Engineer: The target is the SUI1 domain-containing protein from Spermatophyta: MSELDDQIPTAFDPFADANADDSGAGSKEYVHIRVQQRNGRKSLTTVQGLKKEFSYNKILKDVKKEFCCNGTVVQDPELGQVIQLQGDQRKNVSTFLVQAGIVKKDHIKIHGF

The starting antibody Fv, with heavy (H:) and light (L:) chains each numbered sequentially, is: VH: QVQLQESGPGLVKPSETLSLTCTVSGFPVSRGAWHWVRQAPGKGLEWLGVITRDGTTYYNTPFTSRLTISVDTSKNQFSLKLSSVTAADTAVYYCARLTIIGETHWGQGTLVTVSS VL: EIVLTQSPDFQSVTPKEKVTITCRASQSVALGLHWYQQKPDQSPKLLIKHASQLDSGIPSRFSGSGSGTDFTLTINSLEAEDAATYYCQQSLQVLKTFGQGTKLEIK

The predicted pose of the binder on its target:
């Protein structure tokens, strides 16, 4: 819990790393977990940047079962495959990915609005 | 911060190639996916295609034989070429960035008229 | 291809009225539906993302609802500046599609 709060401040621009020069270790090295929520509307959590060798549908299935949430895998021309989950699943999915050995904790960036 | 600006000729003769360029400011063109959308006078929005971040192109079905979208990273630009145009291709052409997370940016649009 | 059908095509409305515009998708798009406003001679402007989330700076009189195949844009108390054409757009697939548009005019 505390490491999620330490790594991604709420005022952080979720595209700051995407605006870095072409030499950087941008989204290809990091998994980005975002929530979009405004004024009591339903929140949406997105997971972007998982390595292509992973089965996104398998990961989605396990996350949905573990946290009893709805979700889908979408294709984005800029972001690639993106897992969408209903609700604020930032803590749940970040913990799951680390415990499953899918990504290291220091390679996750958690974003808000 | 991200800004898009279309440029190119406003008049194209039938059977020739319509060629437009979009200049991207405030974001590296190599890191985005870039869309073209057009709107015939008095009509709705028509999505033409996208070049993905990795350079793959996807075109709307009616345009697959005529449309080319490309990127020039040295100029931070992407381009549209539409071959064999007719009067039906007269439209305002928009360049755009459209992501699933709702980051959207549109150019101001440029009218291209296809006429003898 | 995911086809989006809006209703109505055109509506003449009185200020302060509640306006409802619908968008139906030919197959489920989950929450991947956005709403745009376009005024004459302007680029489209994002209003609602992910079916129901207002974009930054959009007045609270606008709201969106729905999931799957049936979506609604609502303007609770129409202002004169809301006269425009409104488009839904699906963002589930790489190949994007727009609804045909709904034109709102002020009586």
């Amino acid at each position: 819990m505390s490491e999620l709060d330490d790594q991604i401040p709420t005022a952080f621009d979720p595209f700051a790393d995407a605006n870095a020069d072409d030499s950087g270790a941008g989204s290809k090295e990091y998994v980005h977990i975002r929530v979009q929520q405004r004024n009591g509307r339903k929140s949406l959590t997105t997971v972007q940047g998982l390595k292509k060798e992973f089965s996104y549908n398998k990961i989605l299935k396990d996350v949905k079962k573990e946290f009893c949430c709805n979700g889908t895998v979408v294709q984005d021309p800029e972001l690639g495959q993106v897992i969408q989950l209903q609700g604020d699943q930032r803590k749940n999915v970040s913990t799951f990915l680390v415990q499953a050995g899918i990504v290291k904790k220091d390679h996750i960036k958690i974003h808000g609005f | 911060q991200v800004q898009l600006q279309e440029s190119g000729p406003g008049l194209v003769k039938p059977s020739e190639t319509l060629s437009l360029t979009c200049t991207v400011s405030g974001f590296p063109v190599s890191r985005g996916a870039w869309h073209w959308v057009r709107q015939a006078p008095g009509k709705g929005l028509e999505w033409l295609g996208v070049i993905t971040r990795d350079g793959t192109t996807y075109y709307n079905t009616p345009f697959t034989s005529r449309l080319t979208i490309s990127v020039d990273t040295s100029k931070n630009q992407f381009s549209l070429k539409l071959s064999s145009v007719t009067a039906a291709d007269t439209a305002v052409y928009y360049c755009a960035r459209l992501t699933i997370i709702g980051e959207t940016h549109w150019g101001q649009g440029t009218l291209v008229t296809v006429s003898s | 291809e995911i086809v989006l059908t809006q209703s109505p095509d055109f509506q003449s409305v009185t200020p302060k009225e509640k306006v409802t515009i619908t968008c139906r998708a030919s197959q489920s798009v989950a929450l991947g539906l956005h709403w745009y406003q376009q005024k004459p001679d302007q680029s489209p402007k994002l209003l609602i993302k992910h079916a129901s989330q207002l974009d930054s700076g959009i007045p609270s009189r606008f709201s969106g609802s729905g999931s799957g195949t049936d979506f609604t844009l609502t303007i609770n108390s129409l202002e004169a500046e809301d006269a425009a054409t409104y488009y839904c757009q699906q963002s589930l697939q790489v190949l994007k599609t727009f609804g045909q548009g709904t034109k709102l005019e002020i009586k």

Analyst: All structures and binding effects here are computed predictions, not measurements.

Engineer: Is leucine in place of H:Ile100 tolerated without loss of affinity?

Analyst: Yes, predicted affinity even improves greatly, making this the running best. In CDR-H3, isoleucine touches the target's Val74, Asp76 and Val82, with a backbone hydrogen bond to Asp76. Leucine gives up that bond and settles against Leu79 and Val82, while L:Leu92 gains a backbone bond with target Gln75. Moving the side chain's branch outward seems to suit this hydrophobic patch.

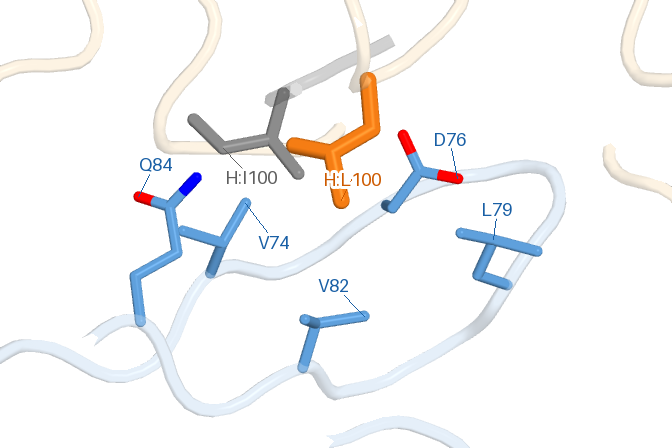
Leucine (orange) in place of H:Ile100 (gray), with target Val74, Asp76, Leu79 and Val82 in blue. Throughout, dashed lines are the polar contacts of just the one model drawn; the text counts only contacts that most of the models share.

Engineer: What is the expected effect of tyrosine in place of H:Arg53?

Analyst: It is expected to diminish binding. This CDR-H2 arginine lies against target Glu78 and makes a backbone-to-backbone hydrogen bond with Pro77. Tyrosine keeps only the Glu78 contact, so the lost bond may be the cost.

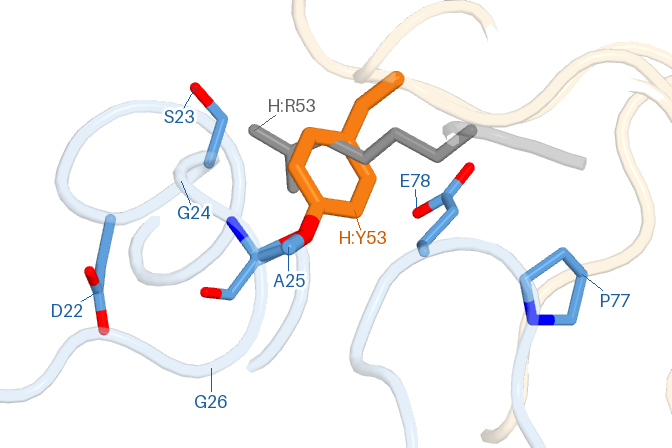
Tyrosine in place of H:Arg53, near target Pro77 and Glu78.

Engineer: Should I expect alanine in place of H:Thr52 to leave binding intact, or change it?

Analyst: Predicted binding stays intact, and the running best keeps threonine. Either residue rests on target Pro77 from CDR-H2, suggesting that the hydroxyl adds little.

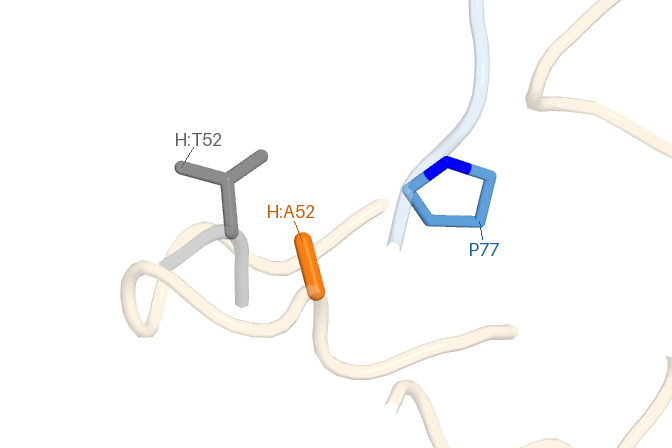
Alanine in place of H:Thr52, beside target Pro77.

Engineer: Would phenylalanine in place of H:Ala33, with glycine in place of L:Ser52, disrupt binding?

Analyst: Yes, modelled binding is severely disrupted, and no reliable complex emerges. H:Ala33 in CDR-H1 nestles against target Pro77 and Glu78, its backbone bonding to Glu78, whereas L:Ser52 in CDR-L2 has no lasting contact. The ring may not fit, though this step doesn't separate the mutations.

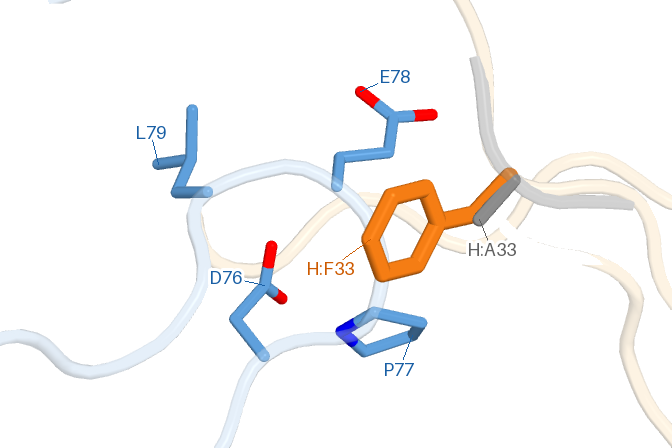
Phenylalanine in place of H:Ala33, overlaid on the earlier pose near target Pro77 and Glu78.

Engineer: Judge the variant with phenylalanine in place of H:Leu100: does binding drop?

Analyst: Yes, it drops in the prediction. The ring trades leucine's contacts with target Leu79 and Val82 for Val74, Asp76 and Gln84, and the backbone bond to Asp76 returns. These more polar neighbours probably suit a hydrophobic side chain less well.

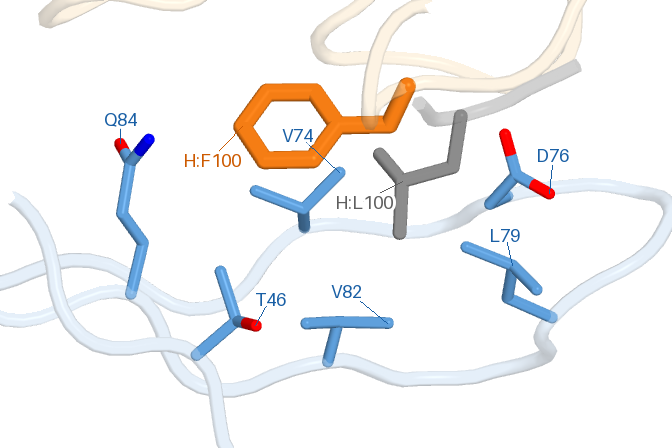
Phenylalanine in place of H:Leu100, among target Val74, Asp76, Leu79, Val82 and Gln84.

Engineer: Could tyrosine in place of H:Leu100 boost affinity?

Analyst: No, it is predicted to reduce binding. Tyrosine sits much as phenylalanine does and adds a hydrogen bond to target Gln84, which apparently cannot make up for leaving Leu79 and Val82.

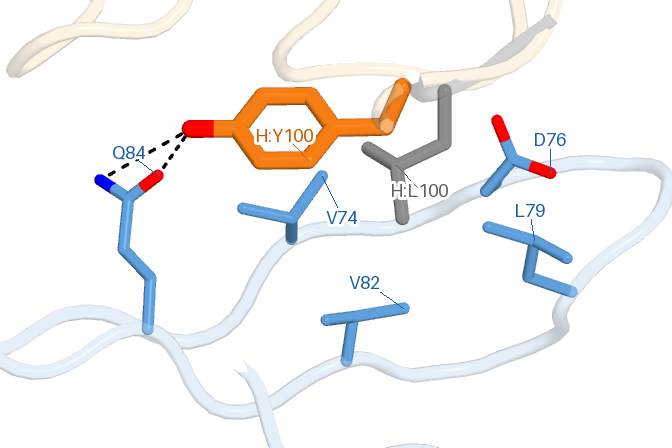
Tyrosine in place of H:Leu100, with target Val74, Asp76 and Gln84.

Engineer: Is valine in place of H:Leu100 tolerated?

Analyst: No, much of the predicted affinity is lost, and the binder shifts on the target. Valine repeats isoleucine's contacts with target Val74, Asp76 and Val82 and misses Leu79, while L:Val94 loses its backbone bond with target Gln75. Both valine and isoleucine branch at the beta carbon, a shape this site seems to disfavor.

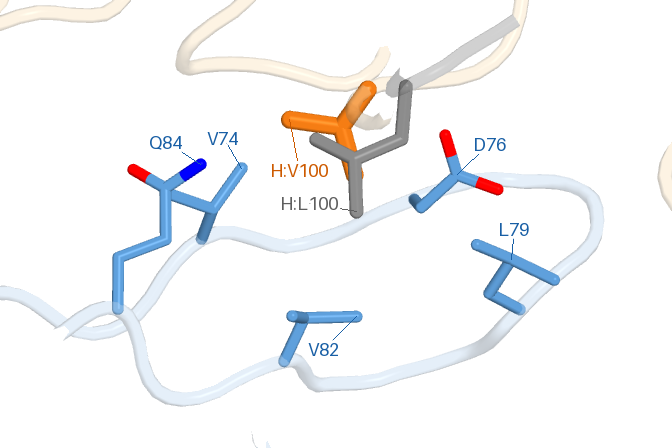
Valine in place of H:Leu100, with target Val74, Asp76, Leu79 and Val82.

Engineer: In short, what should leucine in place of H:Ala33 do to binding?

Analyst: It is expected to diminish binding sharply. Alanine fits closely against target Pro77 and Glu78, but with leucine the binder cannot be placed with confidence. Taken with the phenylalanine variant, this suggests room for only a small side chain.

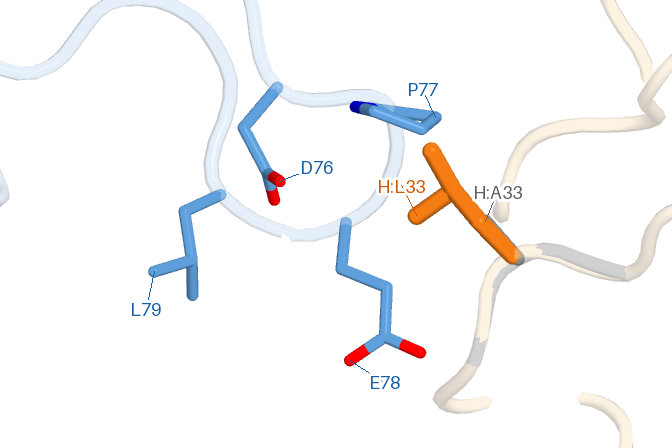
Leucine in place of H:Ala33, overlaid on the earlier pose beside target Pro77 and Glu78.

Engineer: Would methionine in place of L:Leu31, plus alanine in place of L:Ser52, change binding or leave it intact?

Analyst: They leave computed binding about the same, so neither is kept. In CDR-L1, methionine retains leucine's contact with target Gln86 and adds Leu44, without evident benefit. Alanine, like serine, finds no steady partner.

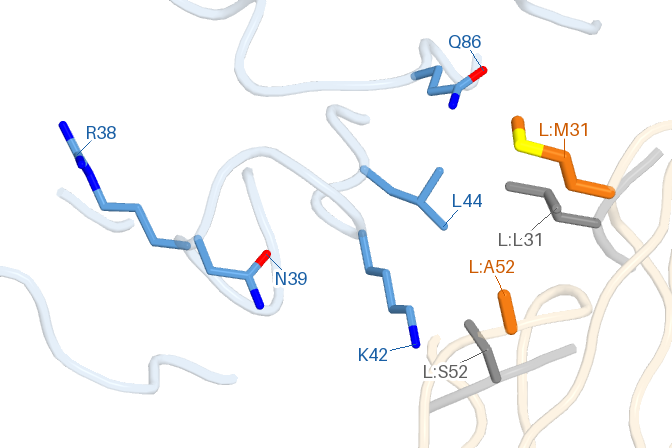
Methionine in place of L:Leu31 and alanine in place of L:Ser52, near target Lys42, Leu44 and Gln86.

Engineer: Would serine in place of H:Arg53 disrupt binding?

Analyst: Yes, predicted binding weakens. Serine hydrogen-bonds to the backbone of target Glu78, but loses arginine's packing there and the backbone bond with Pro77. Tyrosine also lacks that Pro77 bond, which strengthens the case that it matters.

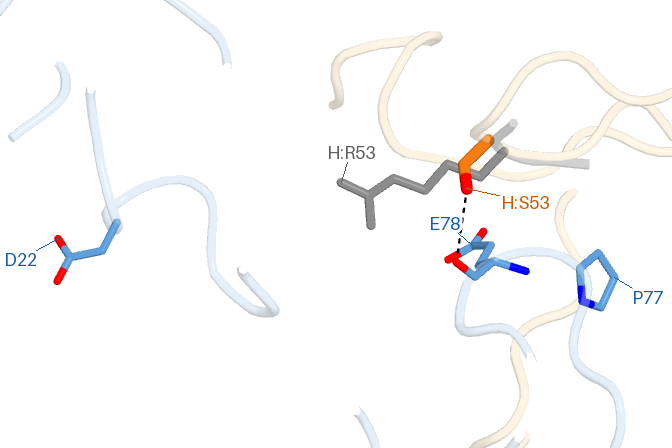
Serine in place of H:Arg53, with target Asp22, Pro77 and Glu78.

Engineer: Judge aspartate in place of L:Leu92: does binding drop?

Analyst: Yes, modelled binding drops steeply. This CDR-L3 leucine covers target Val74 and pairs backbones with Gln75, whereas aspartate only grazes Thr72. The bond from L:Val94 to target Gln75 goes too, as does the contact of H:Leu100 with target Leu79. A charge facing hydrophobic surface plausibly unsettles the whole neighbourhood.

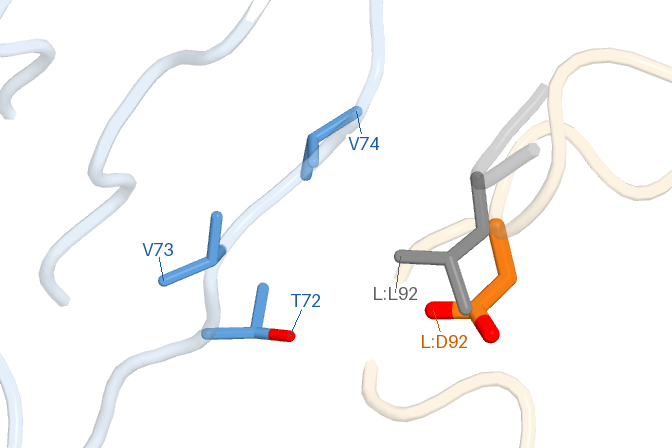
Aspartate in place of L:Leu92, near target Thr72, Val73 and Val74.

Engineer: Could proline in place of H:Gly32 boost binding?

Analyst: No, it is predicted to reduce binding greatly, leaving no dependable bound arrangement. The glycine only brushes target Glu78, so its contacts don't explain this. Proline's rigid backbone may distort CDR-H1 next to H:Ala33.

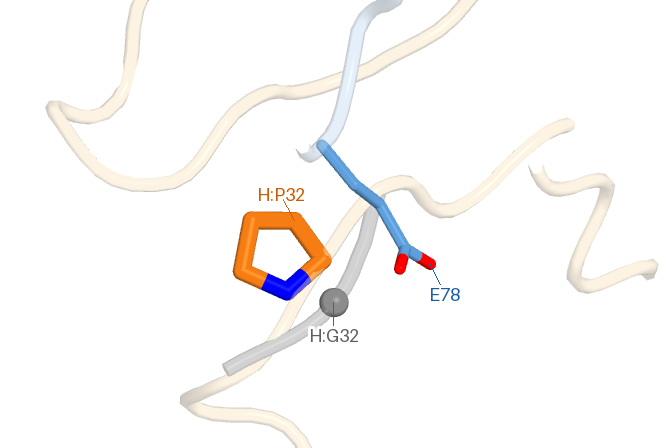
Proline in place of H:Gly32, overlaid on the earlier pose near target Glu78.

Engineer: Are leucine in place of H:Thr52 and glutamate in place of H:Arg97 tolerated together?

Analyst: No, predicted affinity falls heavily, and the binder's placement becomes uncertain. H:Arg97 in CDR-H3 forms a salt bridge with target Glu78, which glutamate would tend to repel. Leucine might also crowd target Pro77, where threonine and alanine both fit. Either mutation could be responsible.

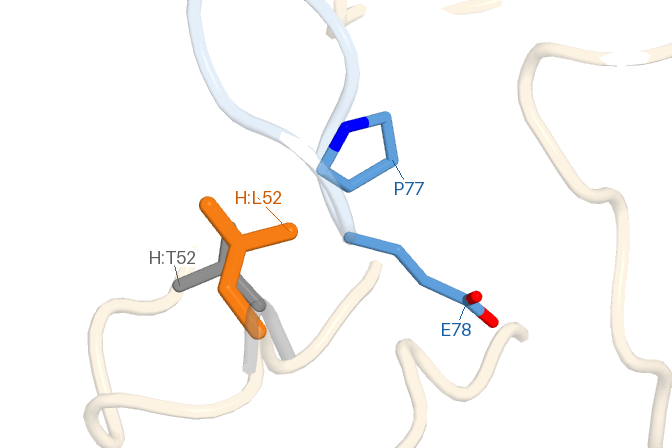
Leucine in place of H:Thr52, overlaid on the earlier pose by target Pro77 and Glu78.

Engineer: What is the expected effect of asparagine in place of H:Thr99 with aspartate in place of H:Ile101?

Analyst: The pair is expected to diminish binding. Within CDR-H3, asparagine skims target Glu78 as threonine does, while aspartate exchanges isoleucine's packing against Phe15 for a glancing touch on Pro14. L:Leu31 also leaves target Gln86. Lost packing may contribute, but neither mutation is isolated.

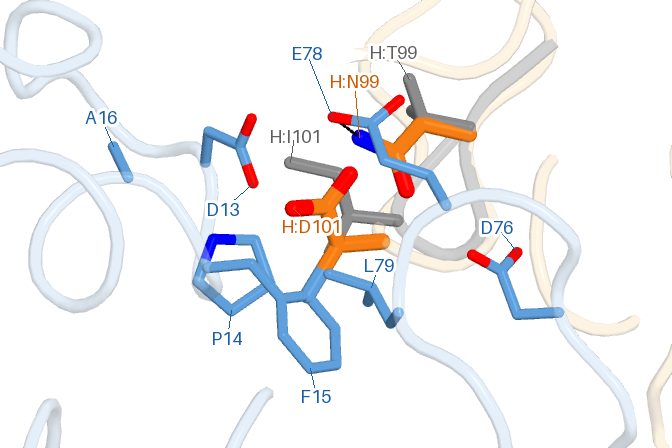
Asparagine in place of H:Thr99 and aspartate in place of H:Ile101, near target Pro14, Phe15 and Glu78.

Engineer: Should I expect tyrosine in place of H:Ile101, with aspartate in place of L:Ser52, to change binding?

Analyst: Yes, for the better in the prediction, and both join the running best. Where isoleucine touches target Phe15, tyrosine reaches Phe12, Arg34, Gln36, Thr46 and Leu79, hydrogen-bonding to Arg34 and Thr46. Aspartate gives a previously unengaged position a salt bridge with target Lys42, and H:Glu103 picks up target Phe12. The gain could come from the ring, the charge pairing or both.

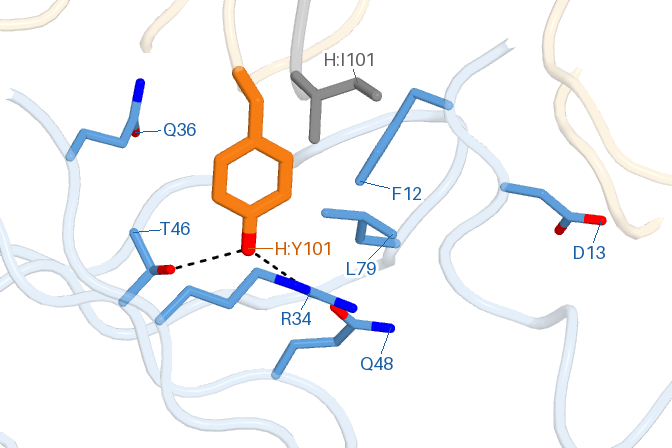
Tyrosine in place of H:Ile101, among target Phe12, Arg34, Gln36, Thr46 and Leu79.

Engineer: Would arginine in place of H:Leu100 disrupt binding?

Analyst: Yes, computed binding suffers badly, with no trustworthy complex to inspect. Leucine lies against target Leu79 and Val82, where burying a long, charged side chain is probably costly.

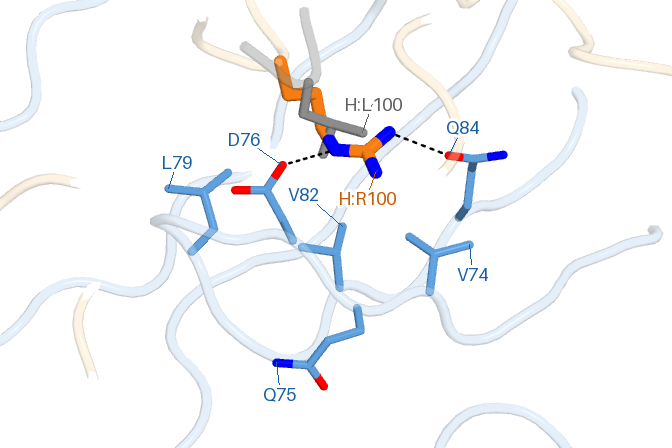
Arginine in place of H:Leu100, with target Val74, Asp76, Leu79 and Val82.

Engineer: Judge asparagine in place of L:Gly32: does binding drop?

Analyst: No, predicted binding climbs, and this becomes the running best. Glycine makes no consistent contact from CDR-L1, whereas asparagine hydrogen-bonds to target Gln84. H:Leu100 also gains target Val74 and L:Asp52 gains target Asn39, though H:Tyr101 loses target Gln36. A short amide seems well matched to the glutamine, since each can donate and accept hydrogen bonds.

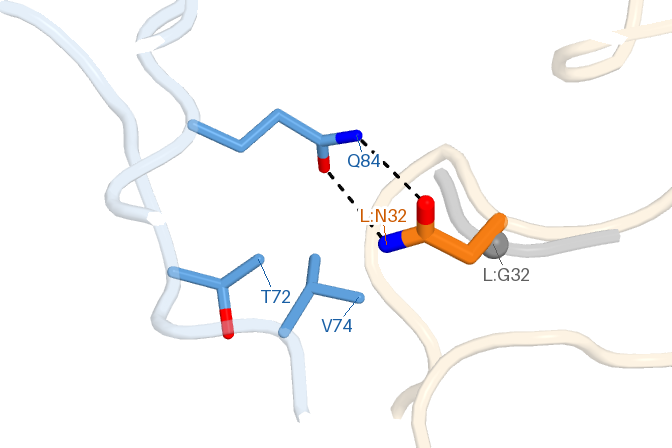
Asparagine in place of L:Gly32, near target Thr72, Val74 and Gln84.

Engineer: Could aspartate in place of H:Tyr101 boost affinity?

Analyst: No, binding is predicted to stay level, and tyrosine remains. Aspartate keeps the contact with target Phe12 but drops the packing and hydrogen bonds at Arg34 and Thr46, so those appear dispensable. This hints that L:Asp52 matters in the earlier paired gain, and H:Asn99 in the paired loss, although the surrounding sequences differ.

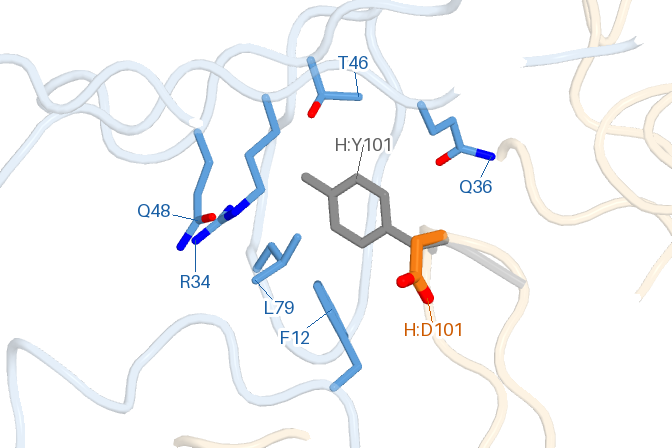
Aspartate in place of H:Tyr101, with target Phe12, Arg34 and Thr46.

Engineer: Which design ranks highest overall?

Analyst: The one carrying H:Leu100, H:Tyr101, L:Asn32 and L:Asp52. Its predicted binding is far better than the starting design's, and its interface is modelled with confidence.

Its sequence is: VH: QVQLQESGPGLVKPSETLSLTCTVSGFPVSRGAWHWVRQAPGKGLEWLGVITRDGTTYYNTPFTSRLTISVDTSKNQFSLKLSSVTAADTAVYYCARLTLYGETHWGQGTLVTVSS VL: EIVLTQSPDFQSVTPKEKVTITCRASQSVALNLHWYQQKPDQSPKLLIKHADQLDSGIPSRFSGSGSGTDFTLTINSLEAEDAATYYCQQSLQVLKTFGQGTKLEIK

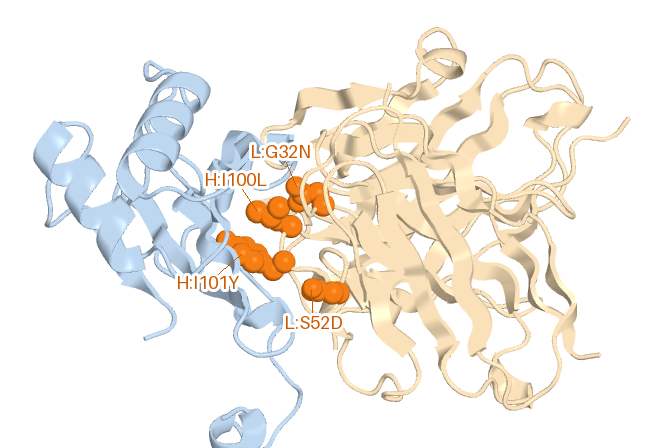
The whole final complex, with the target pale blue, the binder pale orange and side chains that differ from the start as orange spheres.

Engineer: What does this target want from a binder?

Analyst: The predictions favor hydrophobic cover for the target's Val74, Leu79 and Val82, supplied by H:Leu100 and L:Leu92, with backbone bonds from L:Leu92 and L:Val94 to target Gln75. Around target Pro77 and Glu78, they favor flexible H:Gly32, small H:Ala33 and the backbone bond of H:Arg53, probably along with the salt bridge from H:Arg97. They also favor an amide at L:32 facing target Gln84 and, less certainly, an acid at L:52, which pairs with target Arg38 and Lys42 in the final complex.

There is latitude at H:52, which takes threonine or alanine, and at H:101, where tyrosine and aspartate both reach target Phe12. The predictions argue against beta-branched, aromatic or positively charged residues at H:100, bulk at H:33, proline at H:32, tyrosine or serine at H:53, and aspartate at L:92. On the hydrophobic patch, they favor a well-fitting shape over an extra hydrogen bond.